# Nanobody mutations against an Rrf2 family regulator

The starting design was a nanobody modelled against an Rrf2 family transcriptional regulator from Gammaproteobacteria. All structures and binding effects here are computational predictions that experiments would have to confirm. Numbering runs sequentially along each chain, without an antibody scheme.

Target sequence: MQLSLYTDYSLRVLLFLGSNPGRRVTMTEIAERYGISKEHLRKVVHLLAQLDIIETFRGKNGGFVLKQSPAEINIGQLVAVTEPRAPVIDCDTQPCILTAACSLKAMLGRAEKAFYDALSEYTLADLLKHKPMQTILRVSSA

Starting nanobody: EVQLVESGGGVVQPGGSLRLSCVASRIDLSRYSIAWYRQTPGNQRDWLATIAPGGKTYYADSVKGRFTVSRDNAKNTVYLQMNSLRPEDTALYYCRDFLKDYWGQGTLVTVSS

The predicted pose of the binder on its target:
């Protein structure tokens, strides 16, 4: 199972911002650091700003920063917003045998719930406790 | 549609205690990360505490040890227990899911002699 690029990039942006607290980060910096397109980043930054997770600034010294504390940002709830909404199976086209379709749908529903429940045990703050990752992502003048 | 309503604010003396309540309609709060904030006039809202769906709690350094966030799933309510209150804790207090872009009316806490 693989997360969408939209979810992946959202998480990467948040990890980058959280590793550089108080520093205004530009879209160019993130695109260059991760080697990803600005088009995808624009969509991610737009979403995060709409959710009031980041604050944006215009001008020469512009950029964006985390507006919320990393401890406010629940990973499972964020992924639930950024992942495409589609049923695990399409019950609308199932055959007449309702009992079989209900059993399979119920099982896959429990598995999907378990996936999001596991992610919901973490906040961005929990992920940022990992020092080797912070070292890689922190921007240094040296 | 979804509304989080704060209550339990009031006037207390320094060293006192209050318990704030955050109740919701139309959603099961046990499925959401709920955070508490406060705001003084002319300042931005400060994050104070968060309770995750699994019950893990997080606190800002300014309130750690004095404030406790908790959840009562049977009442669909999140609480903020505030102990050892100080005059600088005087503020309007809010609860929020971090994904919402709106704020409620809040509940006023005044700590004065």
């Amino acid at each position: 199972m693989q997360l969408s690029l939209y979810t992946d990039y959202s998480l990467r942006v948040l990890l980058f911002l959280g590793s550089n607290p108080g520093r205004r980060v530009t879209m160019t910096e993130i695109a260059e650091r991760y080697g990803i397109s600005k088009e995808h980043l624009r969509k991610v930054v737009h979403l995060l700003a709409q959710l009031d997770i980041i604050e944006t600034f215009r001008g020469k010294n512009g950029g964006f920063v985390l507006k919320q504390s990393p401890a406010e940002i629940n990973i499972g709830q964020l992924v639930a917003v950024t992942e495409p909404r589609a049923p695990v199976i399409d019950c609308d086209t199932q055959p007449c045998i309702l009992t079989a379709a209900c059993s399979l749908k119920a099982m896959l529903g429990r598995a999907e719930k378990a996936f999001y429940d596991a992610l919901s045990e973490y906040t961005l703050a929990d992920l940022l406790k990992h020092k080797p990752m912070q070292t890689i992502l922190r921007v240094s003048s040296a | 549609e979804v509304q989080l309503v704060e209550s339990g604010g009031g006037v207390v003396q320094p060293g006192g205690s209050l318990r704030l309540s955050c109740v919701a309609s139309r959603i099961d709060l046990s499925r959401y990360s709920i955070a508490w904030y406060r705001q003084t006039p002319g300042n931005q809202r400060d994050w104070l505490a968060t309770i995750a769906p699994g019950g893990k709690t997080y606190y800002a350094d300014s309130v750690k040890g004095r404030f406790t966030v908790s959840r009562d799933n049977a009442k669909n309510t999140v609480y903020l227990q505030m102990n050892s209150l100080r005059p600088e804790d005087t503020a309007l207090y809010y609860c929020r899911d971090f994904l919402k872009d709106y704020w409620g009316q809040g509940t006023l806490v005044t700590v004065s002699s």

The nanobody lay across a patch of helices and loops. Its framework residues Y37 and W47 covered target E72, while CDR1 met target N74 and Q77. In CDR2, K56 and Y58 reached target D126. In CDR3, F98 rested against the target stretch from E72 to Q77, with L99 beside target L51.

## D97V

D97V, in CDR3, ranked far better than the start and became the working design. D97 had hydrogen-bonded to target Q77, whereas valine made no lasting contact. Nearby, binder R31 gained a backbone hydrogen bond to Q77 and no longer sat near the like charge of target K113, and binder S33 hydrogen-bonded to target N74. Removing a carboxylate that was costly to bury may have let the loops settle.

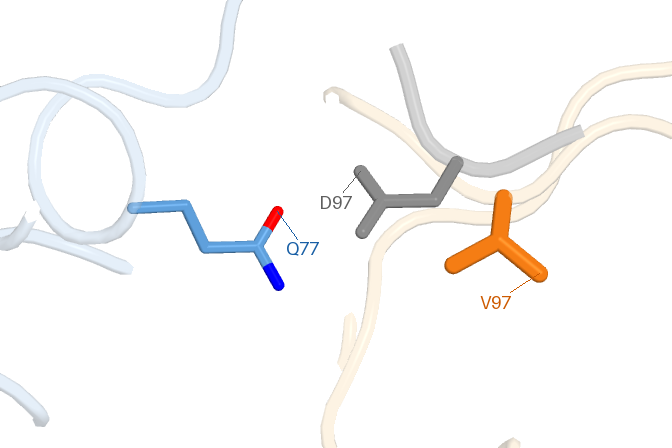
D97V near target Q77, with the old side chain gray, the new one orange and target residues blue. Here and below, any dashes link polar atoms that lie close in one sampled model; only those that persist from model to model count as bonds in the text.

## T50D, R96I and L99I

Combining T50D in CDR2 with R96I and L99I in CDR3 ranked far worse, and the complex could not be modelled reliably. T50 had grazed target A71 and E72, R96 had formed a salt bridge with target D52, and L99 had touched target L51 and Q77. Adding an acid near E72 or removing the bridge could each have hurt.

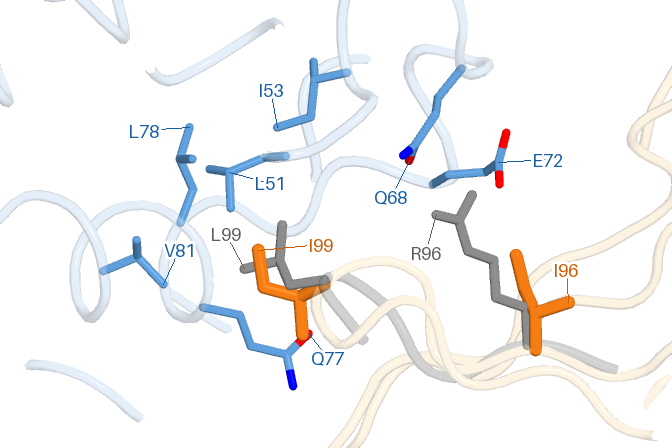
L99I and R96I laid onto the earlier pose, near target L51, I53 and Q77.

## Y58W, R96Y and F98Q

The variant carrying Y58W, R96Y and F98Q also ranked far worse, with no dependable placement. It altered three substantial contacts together: Y58's hydrogen bond to target D126, R96's salt bridge and F98's hydrophobic packing. No single mutation could be blamed.

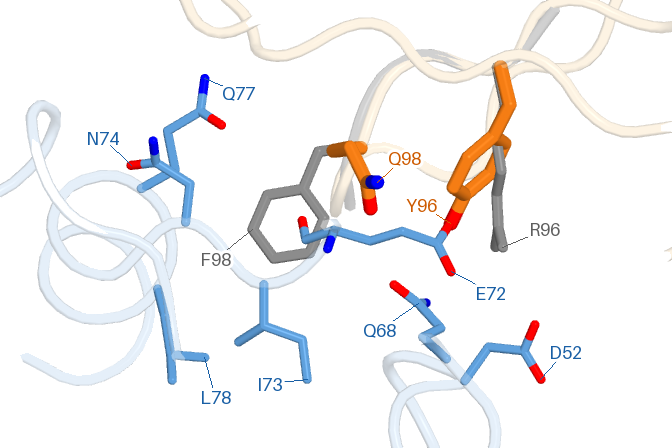
F98Q and R96Y laid onto the earlier pose, near target D52, E72 and N74.

## R31F, S33H and Y58R

R31F and S33H in CDR1, together with Y58R, ranked far worse. The binding mode became uncertain. Histidine may have crowded the spot where serine bonded to target N74, although the variant also removed the tyrosine ring from target A71 and T123.

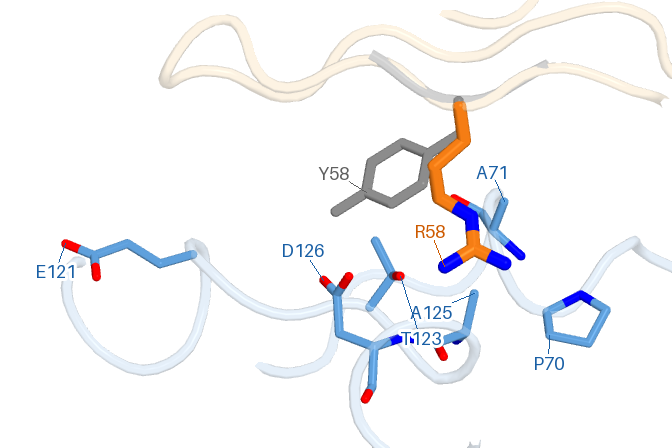
Y58R laid onto the earlier pose, near target A71, T123 and D126.

## R31L, R96E and F98L

With R31L, R96E and F98L, the design ranked far worse and had no convincing pose. R31 had bonded to target Q77 through a backbone interaction. Glutamate would be expected to repel target D52, and leucine offered less surface than F98, but these effects were not separated.

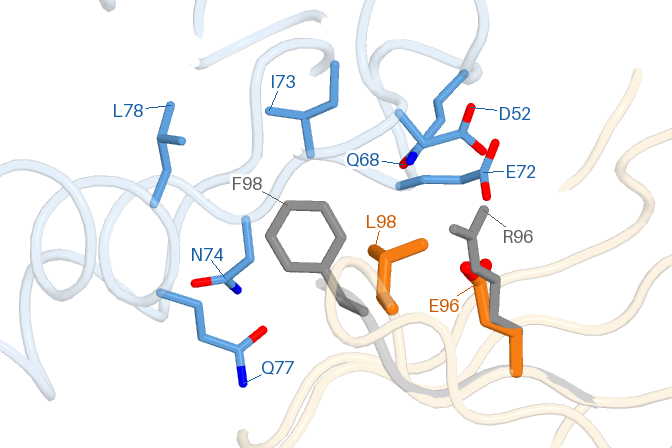
F98L and R96E laid onto the earlier pose, near target D52, E72 and Q77.

## R31G, Y58N and L99F

The combination of R31G, Y58N and L99F ranked far worse, leaving the placement unresolved. It loosened the CDR1 backbone, shortened the side chain reaching target D126 and added bulk beside target L51, any of which might have mattered.

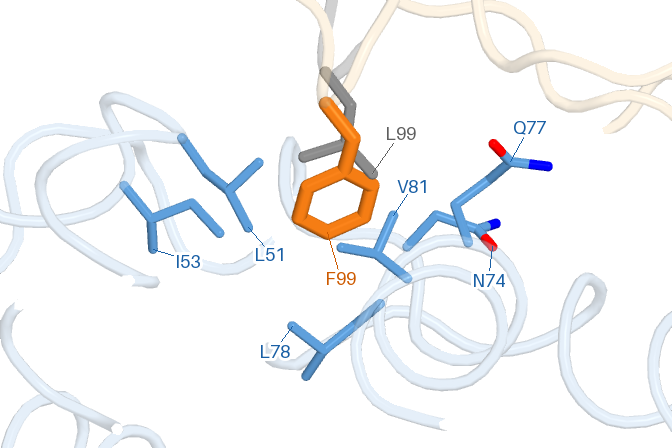
L99F near target L51, I53 and L78.

## Y58F

On its own, Y58F in CDR2 ranked far worse. Tyrosine had lain against target A71, T123 and D126 and hydrogen-bonded to D126. Phenylalanine lacks only the hydroxyl, yet no reliable pose remained, suggesting that this bond helped anchor the nanobody.

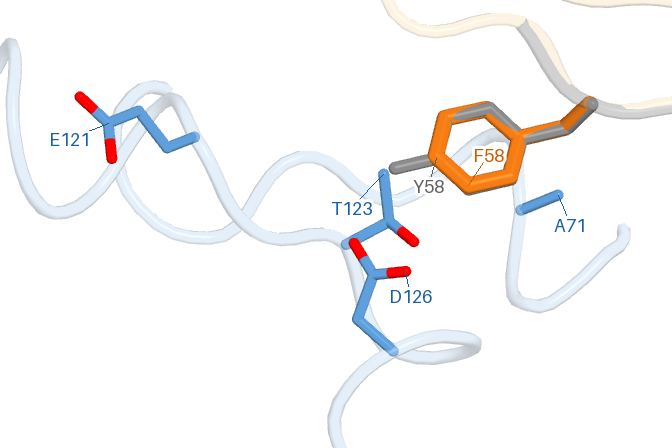
Y58F laid onto the earlier pose, near target A71, T123 and D126.

## Y32N

Y32N, in CDR1, ranked about the same and was not kept. Asparagine turned a glancing contact with target Q77 into a hydrogen bond, but the bonds from binder R31 and S33 to target Q77 and N74, respectively, were lost. The changes apparently offset each other.

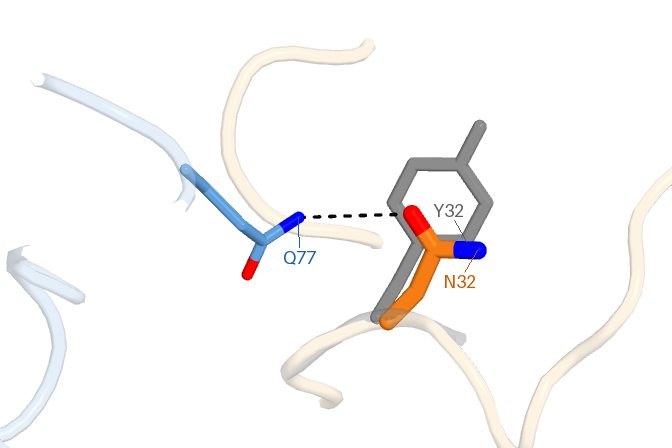
Y32N beside target Q77.

## L99W

The CDR3 mutation L99W ranked far worse. Leucine had fitted against target L51 and Q77, while the tryptophan variant could not be placed with confidence. The large, rigid indole probably did not suit that space.

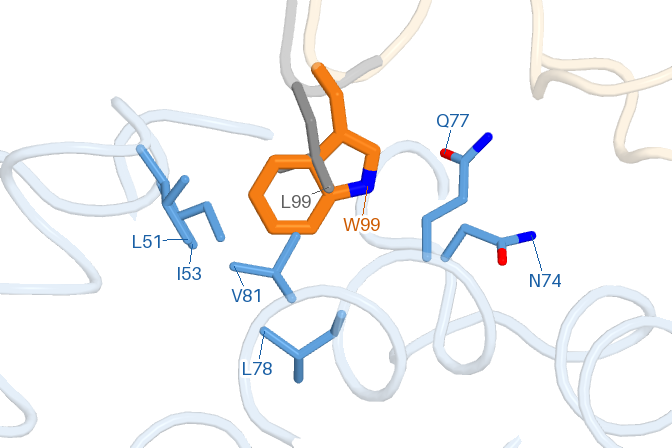
L99W near target L51, Q77 and V81.

## A52L

A52L, in CDR2, ranked better and joined D97V in the working design. Alanine had made no consistent contact, whereas leucine reached target E121, Y122 and T123. The longer side chain likely filled unused space, since even polar residues offer carbon surfaces for packing.

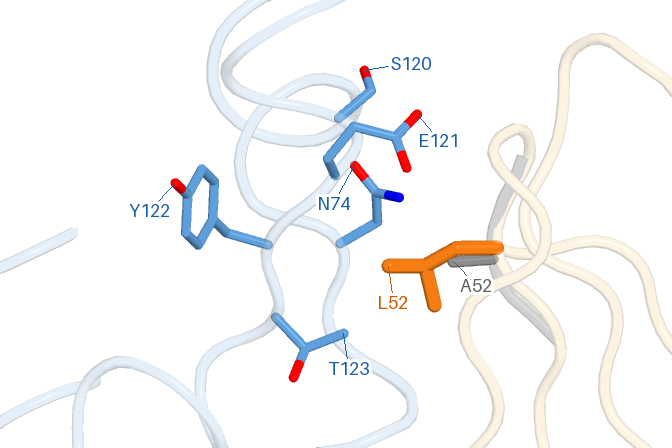
A52L beside target E121, Y122 and T123.

## T50R

Introducing T50R into CDR2 ranked far worse, with no trustworthy pose. Threonine had only brushed target A71 and E72. Arginine might in principle pair with E72, but there was probably too little room for it.

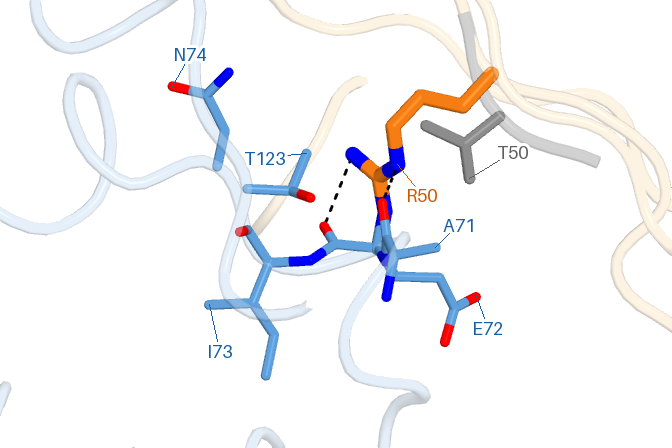
T50R near target A71, E72 and N74.

## F98L

Tested alone, F98L in CDR3 ranked far worse. Phenylalanine had covered target E72, I73, N74 and Q77. Leucine kept only the E72 packing and made a backbone hydrogen bond to Q77, while binder R96 lost its salt bridge. New contacts elsewhere did not compensate, suggesting that the broad ring helped seat the whole loop.

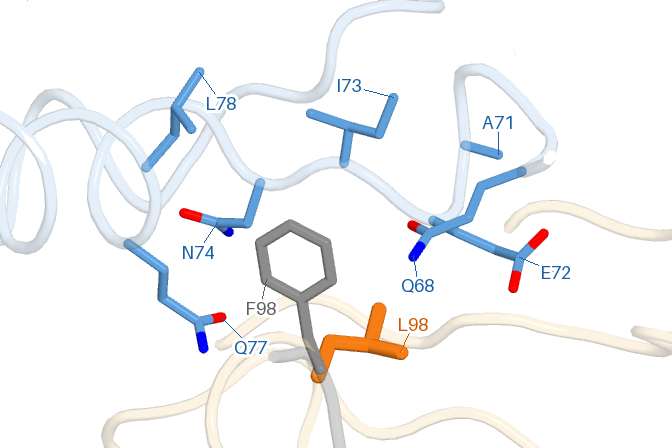
F98L near target E72, I73, N74 and Q77.

## L99Y

L99Y ranked far worse. Tyrosine still touched target L51 and Q77 but exchanged target I53 for V81. That modest shift did not explain the size of the drop, though, as with tryptophan, an aromatic ring may have fitted poorly.

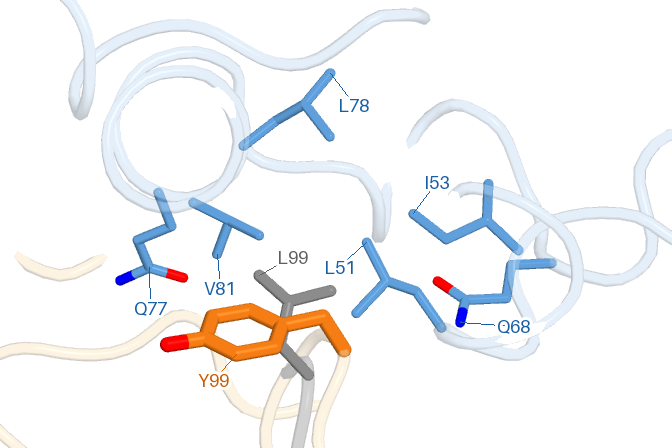
L99Y near target L51, I53, Q77 and V81.

## T50L, L52S and R96K

Together, T50L, L52S and R96K ranked far worse and gave no reliable complex. The variant added bulk near target A71, gave up the leucine against target E121 to T123, and shortened the basic side chain facing target D52. Their separate costs remained unknown.

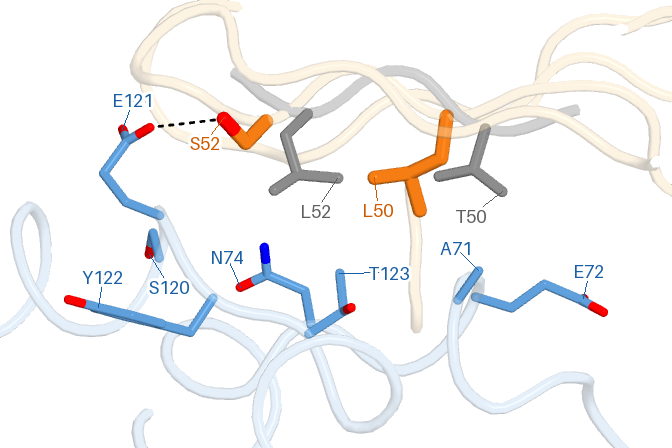
L52S and T50L near target A71, E72, E121 and T123.

## S33L

In CDR1, S33L ranked far worse. Leucine kept the backbone hydrogen bond to target Q77 and pressed against target E72 and N74, but lost serine's hydrogen bond to N74. This polar spot appeared to prefer a small hydrogen-bonding group over added bulk.

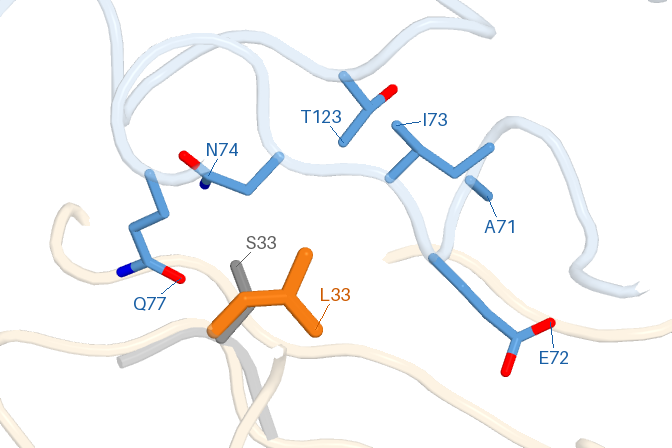
S33L near target E72, N74 and Q77.

## K56D

The CDR2 charge reversal K56D ranked far worse. Lysine had formed a salt bridge with target D126 despite the nearby target K129. Aspartate lost that bridge and sat close to target E121, probably replacing attraction with repulsion.

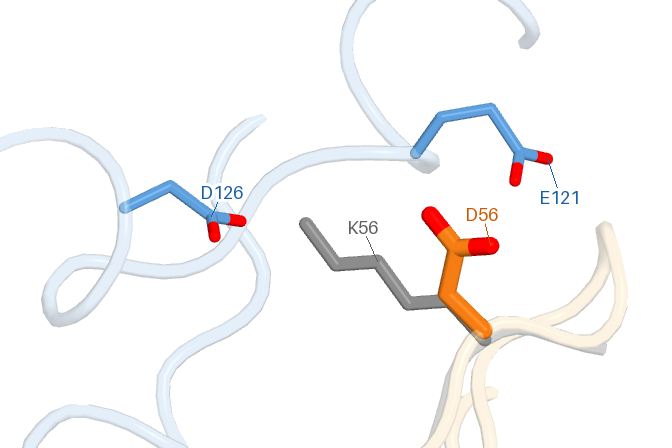
K56D near target E121 and D126.

## Y58V

Y58V ranked far worse as well. Valine retained contact with target A71 but reached neither T123 nor D126. Like Y58F, it pointed to a need for tyrosine's reach and hydroxyl.

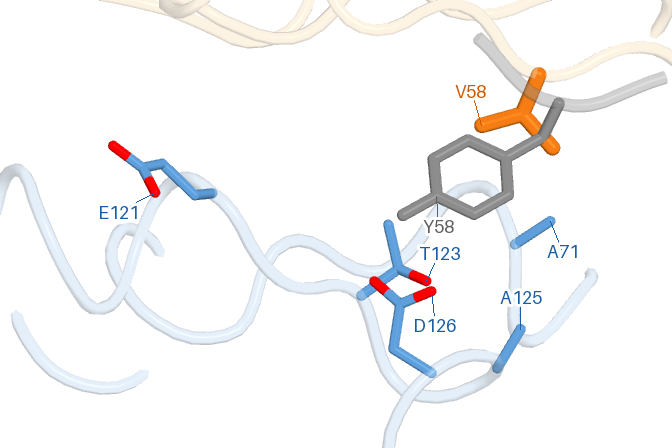
Y58V near target A71, T123 and D126.

## P53Q, K56R and D101L

P53Q and K56R in CDR2, combined with D101L in CDR3, ranked better, and all three were kept. Proline had barely met target N74, Q77 and S120, whereas glutamine hydrogen-bonded to N74 and Q77. Arginine preserved the salt bridge to target D126, still near K129. Leucine reached target L51, where aspartate had made no stable contact. Binder T50 also gained a hydrogen bond to the target A71 backbone, while R31 lost its bond to Q77. The gain could not be assigned to any one mutation.

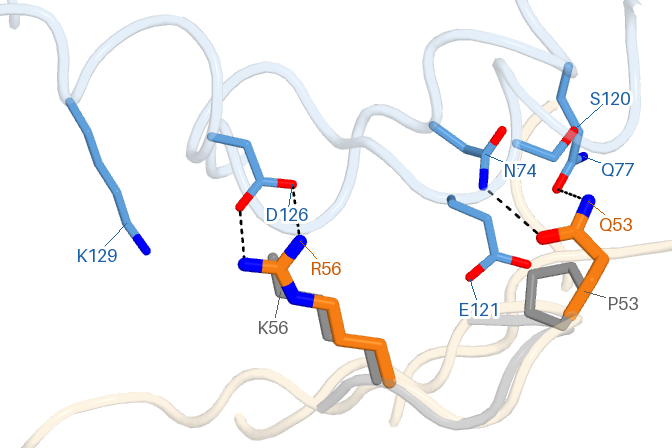
K56R and P53Q near target N74, Q77, D126 and K129.

## The resulting design

The best design overall carried A52L, P53Q, K56R, D97V and D101L. It ranked far better than the start, and its interface was predicted with confidence.

Final nanobody: EVQLVESGGGVVQPGGSLRLSCVASRIDLSRYSIAWYRQTPGNQRDWLATILQGGRTYYADSVKGRFTVSRDNAKNTVYLQMNSLRPEDTALYYCRVFLKLYWGQGTLVTVSS

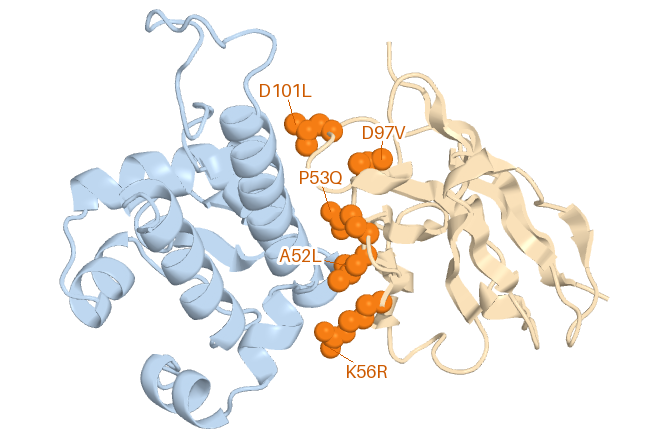
The whole final complex, with the target pale blue, the nanobody pale orange and the changed side chains as orange spheres.

## What this target wants from a binder

The predictions favored an aromatic F98 over target E72 to Q77, a small polar S33 at target N74, and Y58 with its hydroxyl at target D126, alongside a positive charge at binder position 56. Leucine suited binder position 52, against target E121 and T123, and position 99, against target L51. Valine was preferred to aspartate at position 97.

Binder Q53 and L101 added contacts, and R96 paired with target D52, but none was tested alone. Framework Y37 and W47 covered target E72 and were never varied.

The predictions argued against large side chains at binder positions 33 and 50, aromatic rings at 99, an acid at 56, and trimming Y58 or F98.